# Fitting a nanobody to an acidic helix on a DUF1801 protein

A glutamate on one helix of the target sits between two arginines of a nanobody, forming a salt bridge with each. The target is a DUF1801 domain-containing protein from an Anaerolineales bacterium. No binder here has been made or tested; all structures and binding effects are predictions.

Target sequence: MIKKTKLTGTQEVELYIEETDHPLKNEIIALRKIILALDSDITEHIKWNAPSFCVNGEDRFTFKLNSPQAVDIVFHRGAKVKVMPEGRLIEDPNGLLKWATNDRAVATFTNMNAIQNNEFILTELIKEWKKVTA

Starting nanobody: QVQLVESGGGLVQPGGSLRLSCAASGFSLDNFAAGWYRQAPGKQRELVARFGRFLPPRYADSVKGRFTISGDNAKNTVYLQMNSLKPEDTAVYYCNARTFLSVTDTTIYHYWGQGTQVTVSS

Predicted structure:
């Protein structure tokens, strides 16, 4: 019995991107680069059938790609049960995030201009999320 | 040495069927990394069918419902079942494998077979 070829997390994401025909593929690539550029210790793999980014081996930012009109970035604390914080984990003064809970929020992008216009804000949100969930 | 070898091509009447095989050697052919392309005279090579590692198999619109890609991991072989063949399906059919050259390589590399001729004619 021949087993599947084992891929690194980055190889999984590269292959996923090559396979996808999502209308916002270029936006997916751009957002991936923004997230990875923040810190060399951020790793990536495919989880929940989408690119997911890890800090210290735990998922923290995961793409949600089920809509052809949007690329969502889910900010979360991974699969482990944690005590719910009393308030939202980070400040979001520009309102880029839609909060589901105090420790789960979504940034939504529908085109490249939206990414370019919000890249600094997004980068700061990712930095803070990484810091407070370390 | 990496090698992909196609077989099963030939001359067939319209409405007929053929089954193409692609045997791989020199690396493990992952069913999610293999596909079939074709090239008719004077045209560019086009995707016919391929496995996705993470997404469903993908077919060209012109072959959906008529062609099926499948694999046999034990034989390191990928197949293309072609039913209800049309003259427009006449082409050289190529097997393709997508791979990485090492665990540190992030560039997808493509291997190609030699091709097998499929001719659909009365």
């Amino acid at each position: 019995m021949i087993k599947k070829t084992k891929l690194t997390g980055t190889q999984e994401v590269e292959l996923y991107i090559e396979e996808t025909d999502h209308p916002l593929k270029n936006e997916i690539i751009a957002l991936r680069k923004i997230i990875l550029a923040l810190d060399s210790d951020i790793t990536e793999h495919i989880k929940w059938n989408a690119p997911s980014f890890c800090v210290n081996g735990e998922d923290r930012f995961t793409f949600k790609l089920n809509s052809p009109q949007a690329v969502d970035i889910v900010f979360h604390r991974g699969a482990k049960v944690k005590v719910m914080p009393e308030g939202r984990l980070i400040e979001d003064p520009n309102g880029l995030l839609k909060w589901a809970t105090n420790d789960r929020a979504v940034a939504t992008f529908t085109n490249m201009n939206a990414i370019q216009n919000n890249e600094f804000i997004l980068t700061e949100l990712i930095k803070e999320w990484k810091k407070v969930t370390a | 040495q990496v090698q992909l070898v196609e077989s099963g091509g030939g001359l067939v009447q319209p409405g007929g069927s053929l089954r193409l095989s692609c045997a791989a050697s020199g690396f493990s052919l992952d069913n999610f990394a293999a596909g079939w392309y074709r090239q008719a005279p004077g045209k560019q090579r086009e995707l016919v069918a391929r496995f996705g590692r993470f997404l469903p198999p993908r077919y060209a619109d012109s072959v959906k419902g008529r062609f099926t890609i499948s694999g046999d991991n034990a034989k390191n072989t990928v197949y293309l079942q072609m039913n209800s063949l049309k003259p427009e399906d006449t082409a050289v059919y190529y097997c393709n494998a997508r791979t990485f050259l090492s665990v540190t390589d992030t560039t997808i590399y493509h291997y190609w077979g030699q091709g097998t001729q499929v001719t659909v004619s009365s």

Numbering runs sequentially along each chain, without an antibody scheme. That glutamate is the target's Glu18, and its partners are the binder's Arg50 and Arg98. Its helix also presents Gln11, Glu14, Leu15 and Glu19, while a loop from Ile2 to Thr8 lies alongside. Each variant is compared with the reference, the best design up to that point.

## CDR1 and CDR2 on the loop and helix

With serine 28 to leucine, the binder is likely on par with the reference. The CDR1 serine only grazes the target's Ile2, Lys3 and Thr5, whereas leucine packs against the first two. Added contact on this loop brings no evident benefit, and serine stays.

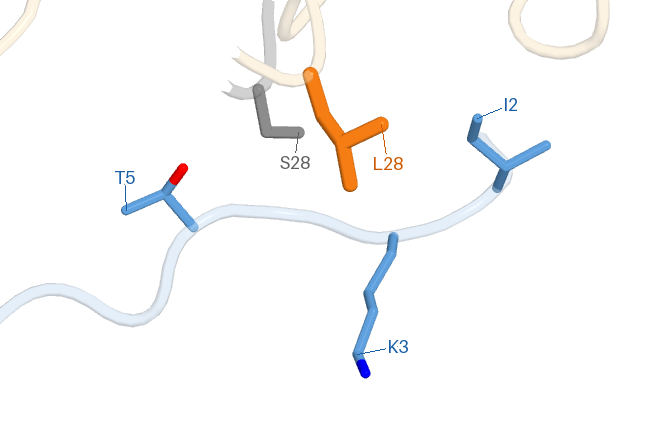
Serine 28 to leucine beside target Ile2, Lys3 and Thr5, with the old side chain gray, the new one orange and target residues blue. Each close-up shows one of several predicted models, with close polar atoms joined by dashes; the text goes by what most predictions agree on, which may be fewer bonds.

When arginine 53 to leucine and serine 102 to threonine are introduced together, predicted binding weakens. In CDR2, Arg53 hydrogen-bonds to the backbone of target Thr5 and packs against Leu7 and Leu15. Leucine removes a like charge near target Lys4 but retains only a backbone bond to Glu19. Thr102 keeps serine's backbone bond to target Gln11. Losing arginine's reach is a plausible cause, though the pair is not separated.

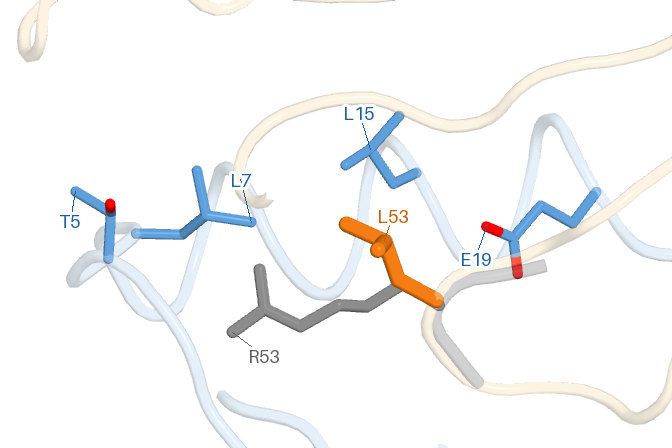
Arginine 53 to leucine, with target Thr5, Leu7, Leu15 and Glu19.

Computed against the reference, phenylalanine 54 to leucine is strongly negative for binding. The ring nestles among the target's Glu12, Leu15, Tyr16 and Ile46, and its backbone bonds to Glu19. With leucine, no reliable binding pose emerges. This partly hydrophobic patch seems to need a broader, flatter side chain.

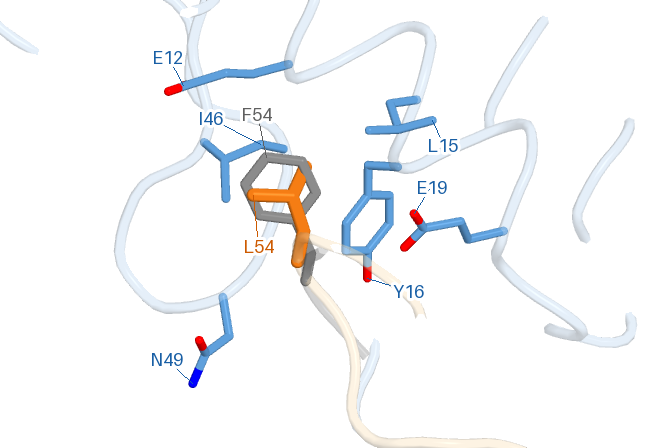
Phenylalanine 54 to leucine among target Glu12, Leu15, Tyr16, Glu19 and Ile46.

The variant combining phenylalanine 32 to leucine and phenylalanine 100 to leucine ranks far lower for predicted binding. Phe32 only brushes target Lys4, while Phe100 in CDR3 lies against Leu7, Gln11 and Glu14. Again the model cannot place the binder with confidence. Phe100 has more contact to lose, but either substitution could be responsible.

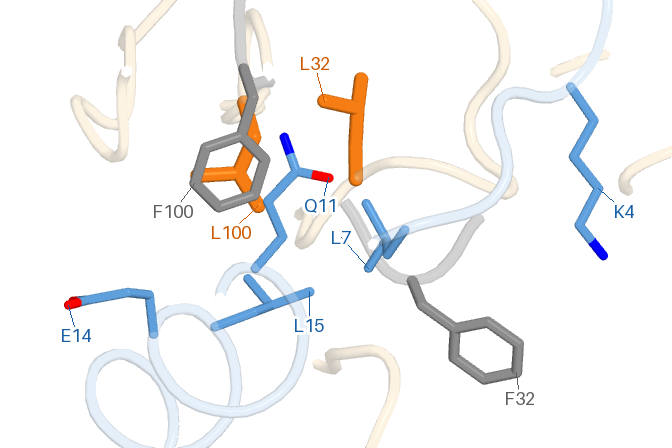
Phenylalanines 32 and 100 to leucine, with target Lys4, Leu7, Gln11, Glu14 and Leu15.

## Side chains along the helix face

Isoleucine 108 to methionine likely makes a tighter binder. Both CDR3 side chains pack against target Leu15 and Glu18, though unbranched, flexible methionine may fit the surface more easily. Elsewhere, the binder's Phe54 gains a backbone bond to target Asn49, and its Thr106 leaves target Thr10. Met108 joins the reference.

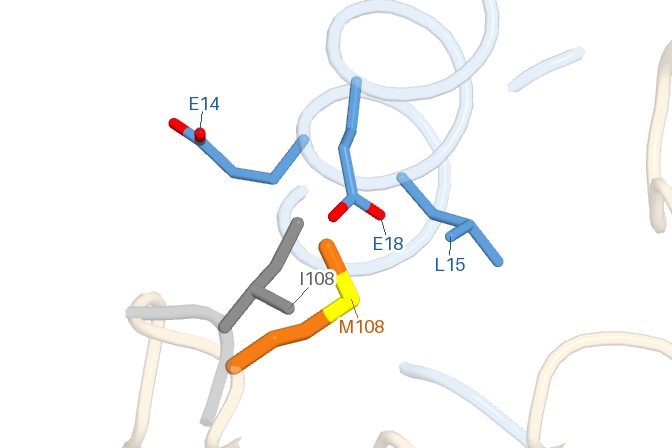
Isoleucine 108 to methionine, with target Glu14, Leu15 and Glu18.

Introducing phenylalanine 32 to tyrosine leaves predicted binding essentially unchanged. Either ring only skims target Leu15, so the added hydroxyl apparently has little to do. Phe32 stays.

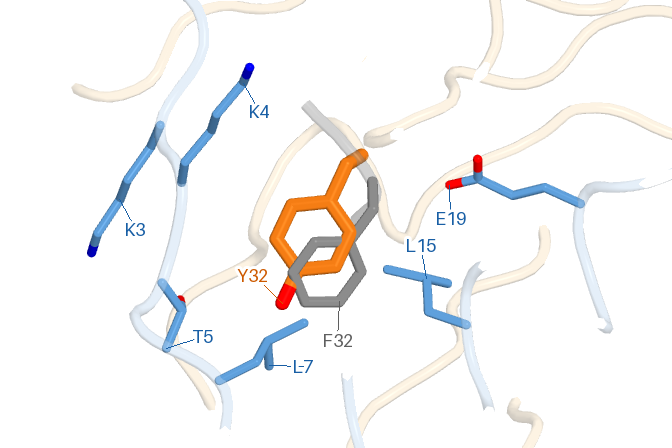
Phenylalanine 32 to tyrosine, near target Lys4, Leu7 and Leu15.

For phenylalanine 100 to tyrosine with histidine 110 to asparagine, the computed outcome is positive. Tyrosine keeps the ring against target Leu7, Gln11 and Glu14, a partly polar surface that may suit its hydroxyl. His110 only grazes target Glu18, and asparagine makes no stable contact. The binder's Val103 picks up target Thr8, while the Phe54 bond to Asn49 and the salt bridge from binder Arg58 to target Asp21 disappear. Neither substitution can be credited alone, and both are carried forward.

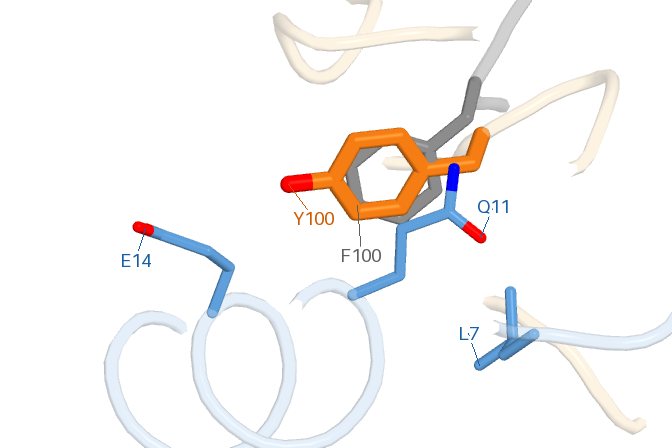
Phenylalanine 100 to tyrosine, with target Leu7, Gln11 and Glu14.

## The CDR3 tip and the acidic patch

Benchmarked against this reference, valine 103 to proline ranks lower for predicted binding. Valine packs against target Thr8, and proline trades that for a backbone bond to Gln11. Its ring restricts the backbone and may hold the loop tip in a less suitable shape.

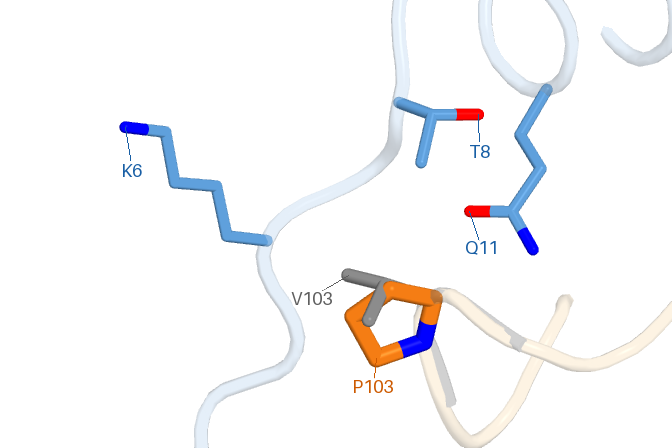
Valine 103 to proline, with target Lys6, Thr8 and Gln11.

With alanine 33 to glycine, binding is likely looser. The CDR1 alanine lightly touches target Leu15, Glu18 and Glu19, but glycine reaches only Glu19. The binder's Phe32 also replaces its Asn31 against target Leu7, suggesting that the methyl group helps keep CDR1 in position.

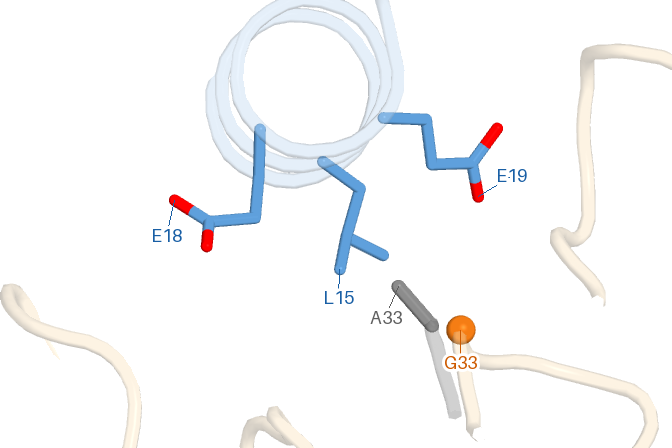
Alanine 33 to glycine, facing target Leu15, Glu18 and Glu19.

When arginine 98 to phenylalanine is introduced, modelled binding weakens. The ring still packs against target Glu18 but cannot form arginine's salt bridge. The binder's Arg58 regains its bridge to target Asp21, yet that does not make up the difference. Positive charge appears to matter beside Glu18.

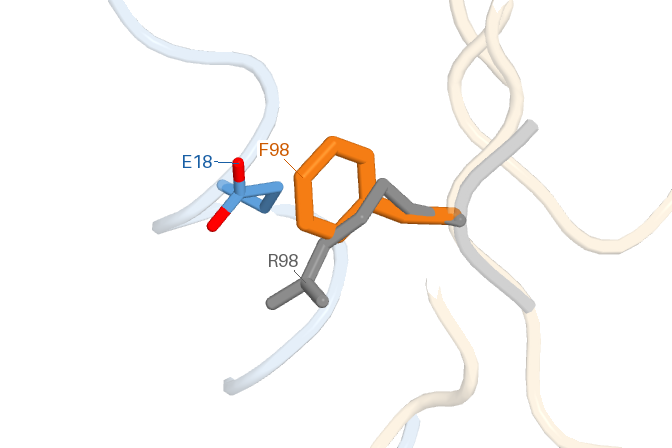
Arginine 98 to phenylalanine beside target Glu18.

Serine 102 to aspartate with valine 103 to proline computes as negative for binding. Position 102 keeps its backbone bond to target Gln11. Proline bonds there too, and packs against target Thr5 where valine meets Thr8. Since proline alone also fares worse, it is the likelier cause.

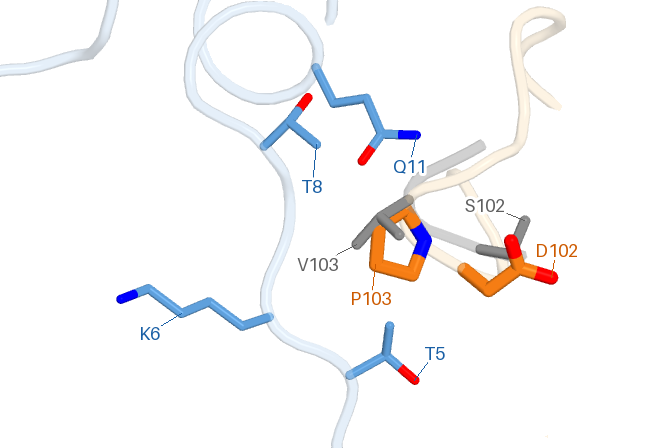
Serine 102 to aspartate and valine 103 to proline, with target Thr5, Lys6, Thr8 and Gln11.

The leucine 55 to glutamate variant ranks below the reference for predicted binding. This CDR2 leucine packs against target Tyr16, Glu19 and Thr20. Glutamate keeps the backbone bond to Glu19 and the packing on Glu19 and Thr20, but loses Tyr16 and puts negative charge near Asp21. Both lost packing and repulsion could contribute on so acidic a surface.

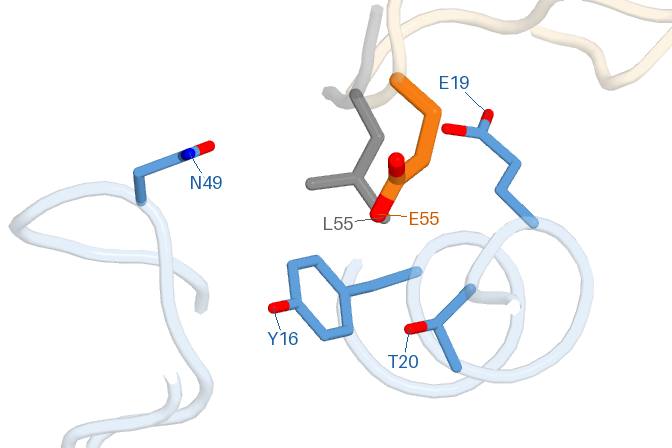
Leucine 55 to glutamate, with target Tyr16, Glu19 and Thr20.

## CDR3 and CDR1 around the target's Leu7 and Leu15

Threonine 99 to glycine is likely tighter than the reference. Threonine has no lasting target contact, and glycine only brushes Leu15. The shifts occur elsewhere in CDR3, where Val103 gains packing on target Leu7 and Met108 loses it on Leu15. Glycine's backbone freedom may let the loop settle differently. Gly99 is carried forward.

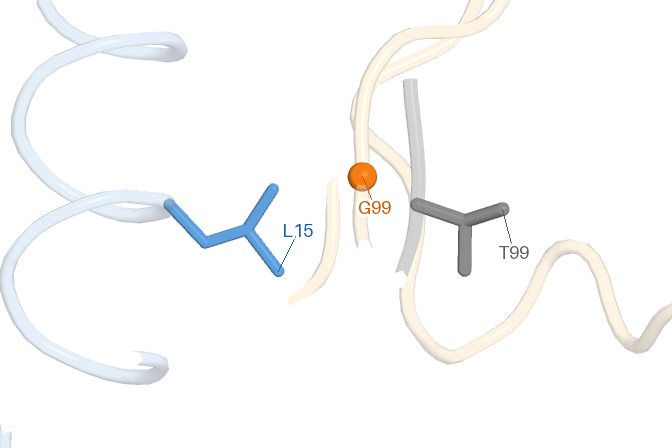
Threonine 99 to glycine near target Leu15.

When alanine 33 to glycine is introduced into this new reference, predicted binding is weakened. As before, the light contacts with target Leu15 and Glu18 vanish. The binder's Met108 returns to Leu15, but Arg50 loses its salt bridge to Glu18, and Phe54 loses both its Tyr16 packing and its backbone bond to Glu19. The methyl group may support CDR2 as well.

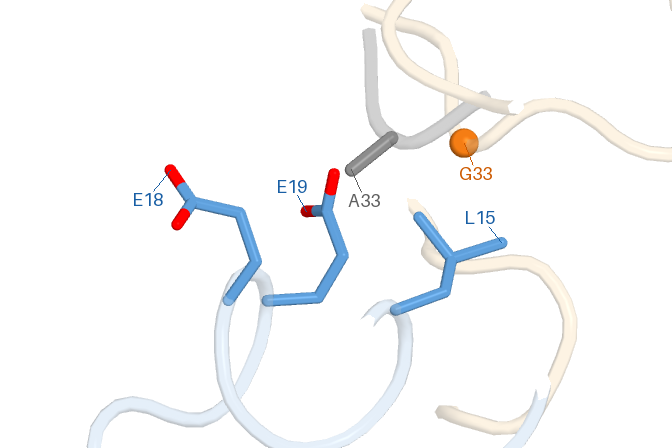
Alanine 33 to glycine in the Gly99 background, with target Leu15, Glu18 and Glu19.

Computed on its own, serine 102 to aspartate is flat for binding. The bond to target Gln11 uses the binder's backbone and survives the swap, which may explain the tolerance. Serine stays.

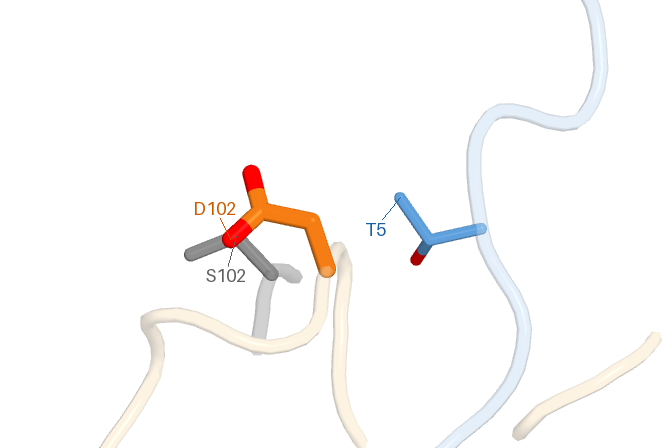
Serine 102 to aspartate, with target Thr5.

Benchmarked together, alanine 33 to glycine and serine 102 to aspartate rank lower for predicted binding. Asp102 keeps the bond to target Gln11. Gly33 grazes target Leu15 and Glu19 but not Glu18, and the binder's Arg50 again loses its salt bridge as Met108 regains Leu15. The single variants point to glycine as the cause.

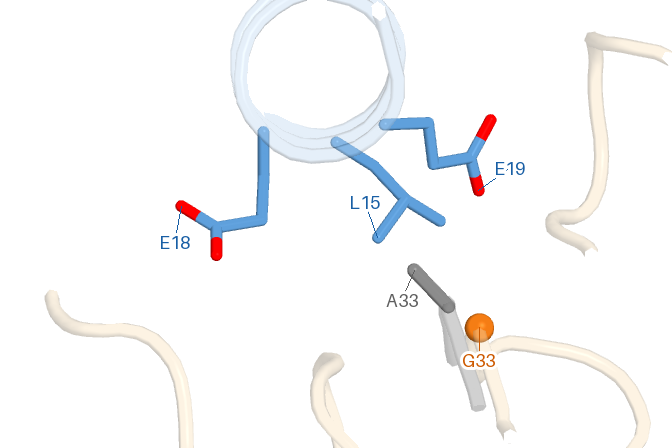
Alanine 33 to glycine in the Asp102 variant, with target Leu15, Glu18 and Glu19.

Asparagine 31 to tyrosine likely gives a looser binder. Asparagine hydrogen-bonds to the backbone of target Thr5 and packs against Thr5 and Leu7. Tyrosine packs against Lys6 and Leu7 without that bond. The binder's Asp30 also loses target Lys4, and Arg53 loses Leu7 and Leu15, so the bulky ring probably disturbs its neighbors.

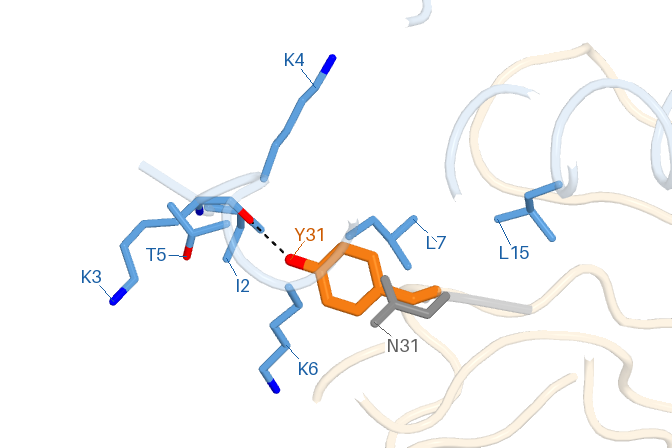
Asparagine 31 to tyrosine, with target Lys4, Thr5, Lys6, Leu7 and Leu15.

## The whole interface

The best design carries threonine 99 to glycine, phenylalanine 100 to tyrosine, isoleucine 108 to methionine and histidine 110 to asparagine, all in CDR3. Its predicted binding ranks far above the starting nanobody's, and its interface is modelled with confidence.

Final nanobody: QVQLVESGGGLVQPGGSLRLSCAASGFSLDNFAAGWYRQAPGKQRELVARFGRFLPPRYADSVKGRFTISGDNAKNTVYLQMNSLKPEDTAVYYCNARGYLSVTDTTMYNYWGQGTQVTVSS

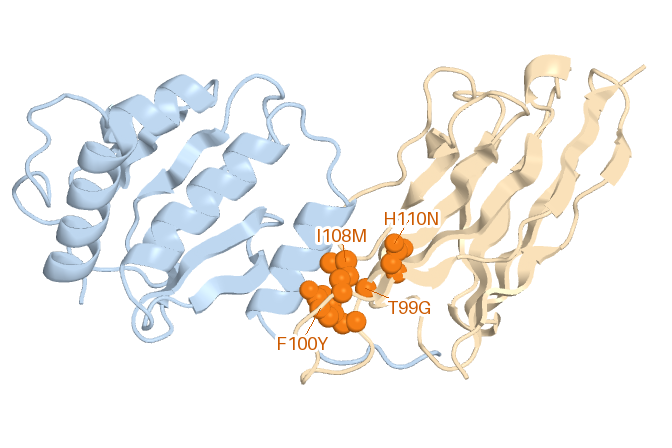
The final complex, with the target pale blue, the binder pale orange and side chains that differ from the start as orange spheres.

## What this target wants from a binder

The predictions favor aromatic packing along the helix and positive charge facing its acidic residues. The binder's Phe54 covers the patch formed by target Leu15, Tyr16 and Ile46, with hydrophobic Leu55 beside it. Tyr100 lies against target Leu7, Gln11 and Glu14, although its contribution is never isolated. Arg50 and Arg98 pair with target Glu18, flexible Met108 packs against that glutamate, and Arg58 reaches Asp21.

At the target's loop, the models favor hydrogen bonds to the Thr5 backbone from Asn31 and Arg53, with Val103 packing nearby. Small residues matter too, with alanine preferred at binder position 33 and glycine at 99. Positions 28, 32 and 102 tolerate leucine, tyrosine and aspartate respectively, without predicted gain.

The predictions argue against leucine at 54, negative charge at 55, trading the charge at 98 for a ring, proline at 103, glycine at 33 and a bulky aromatic at 31.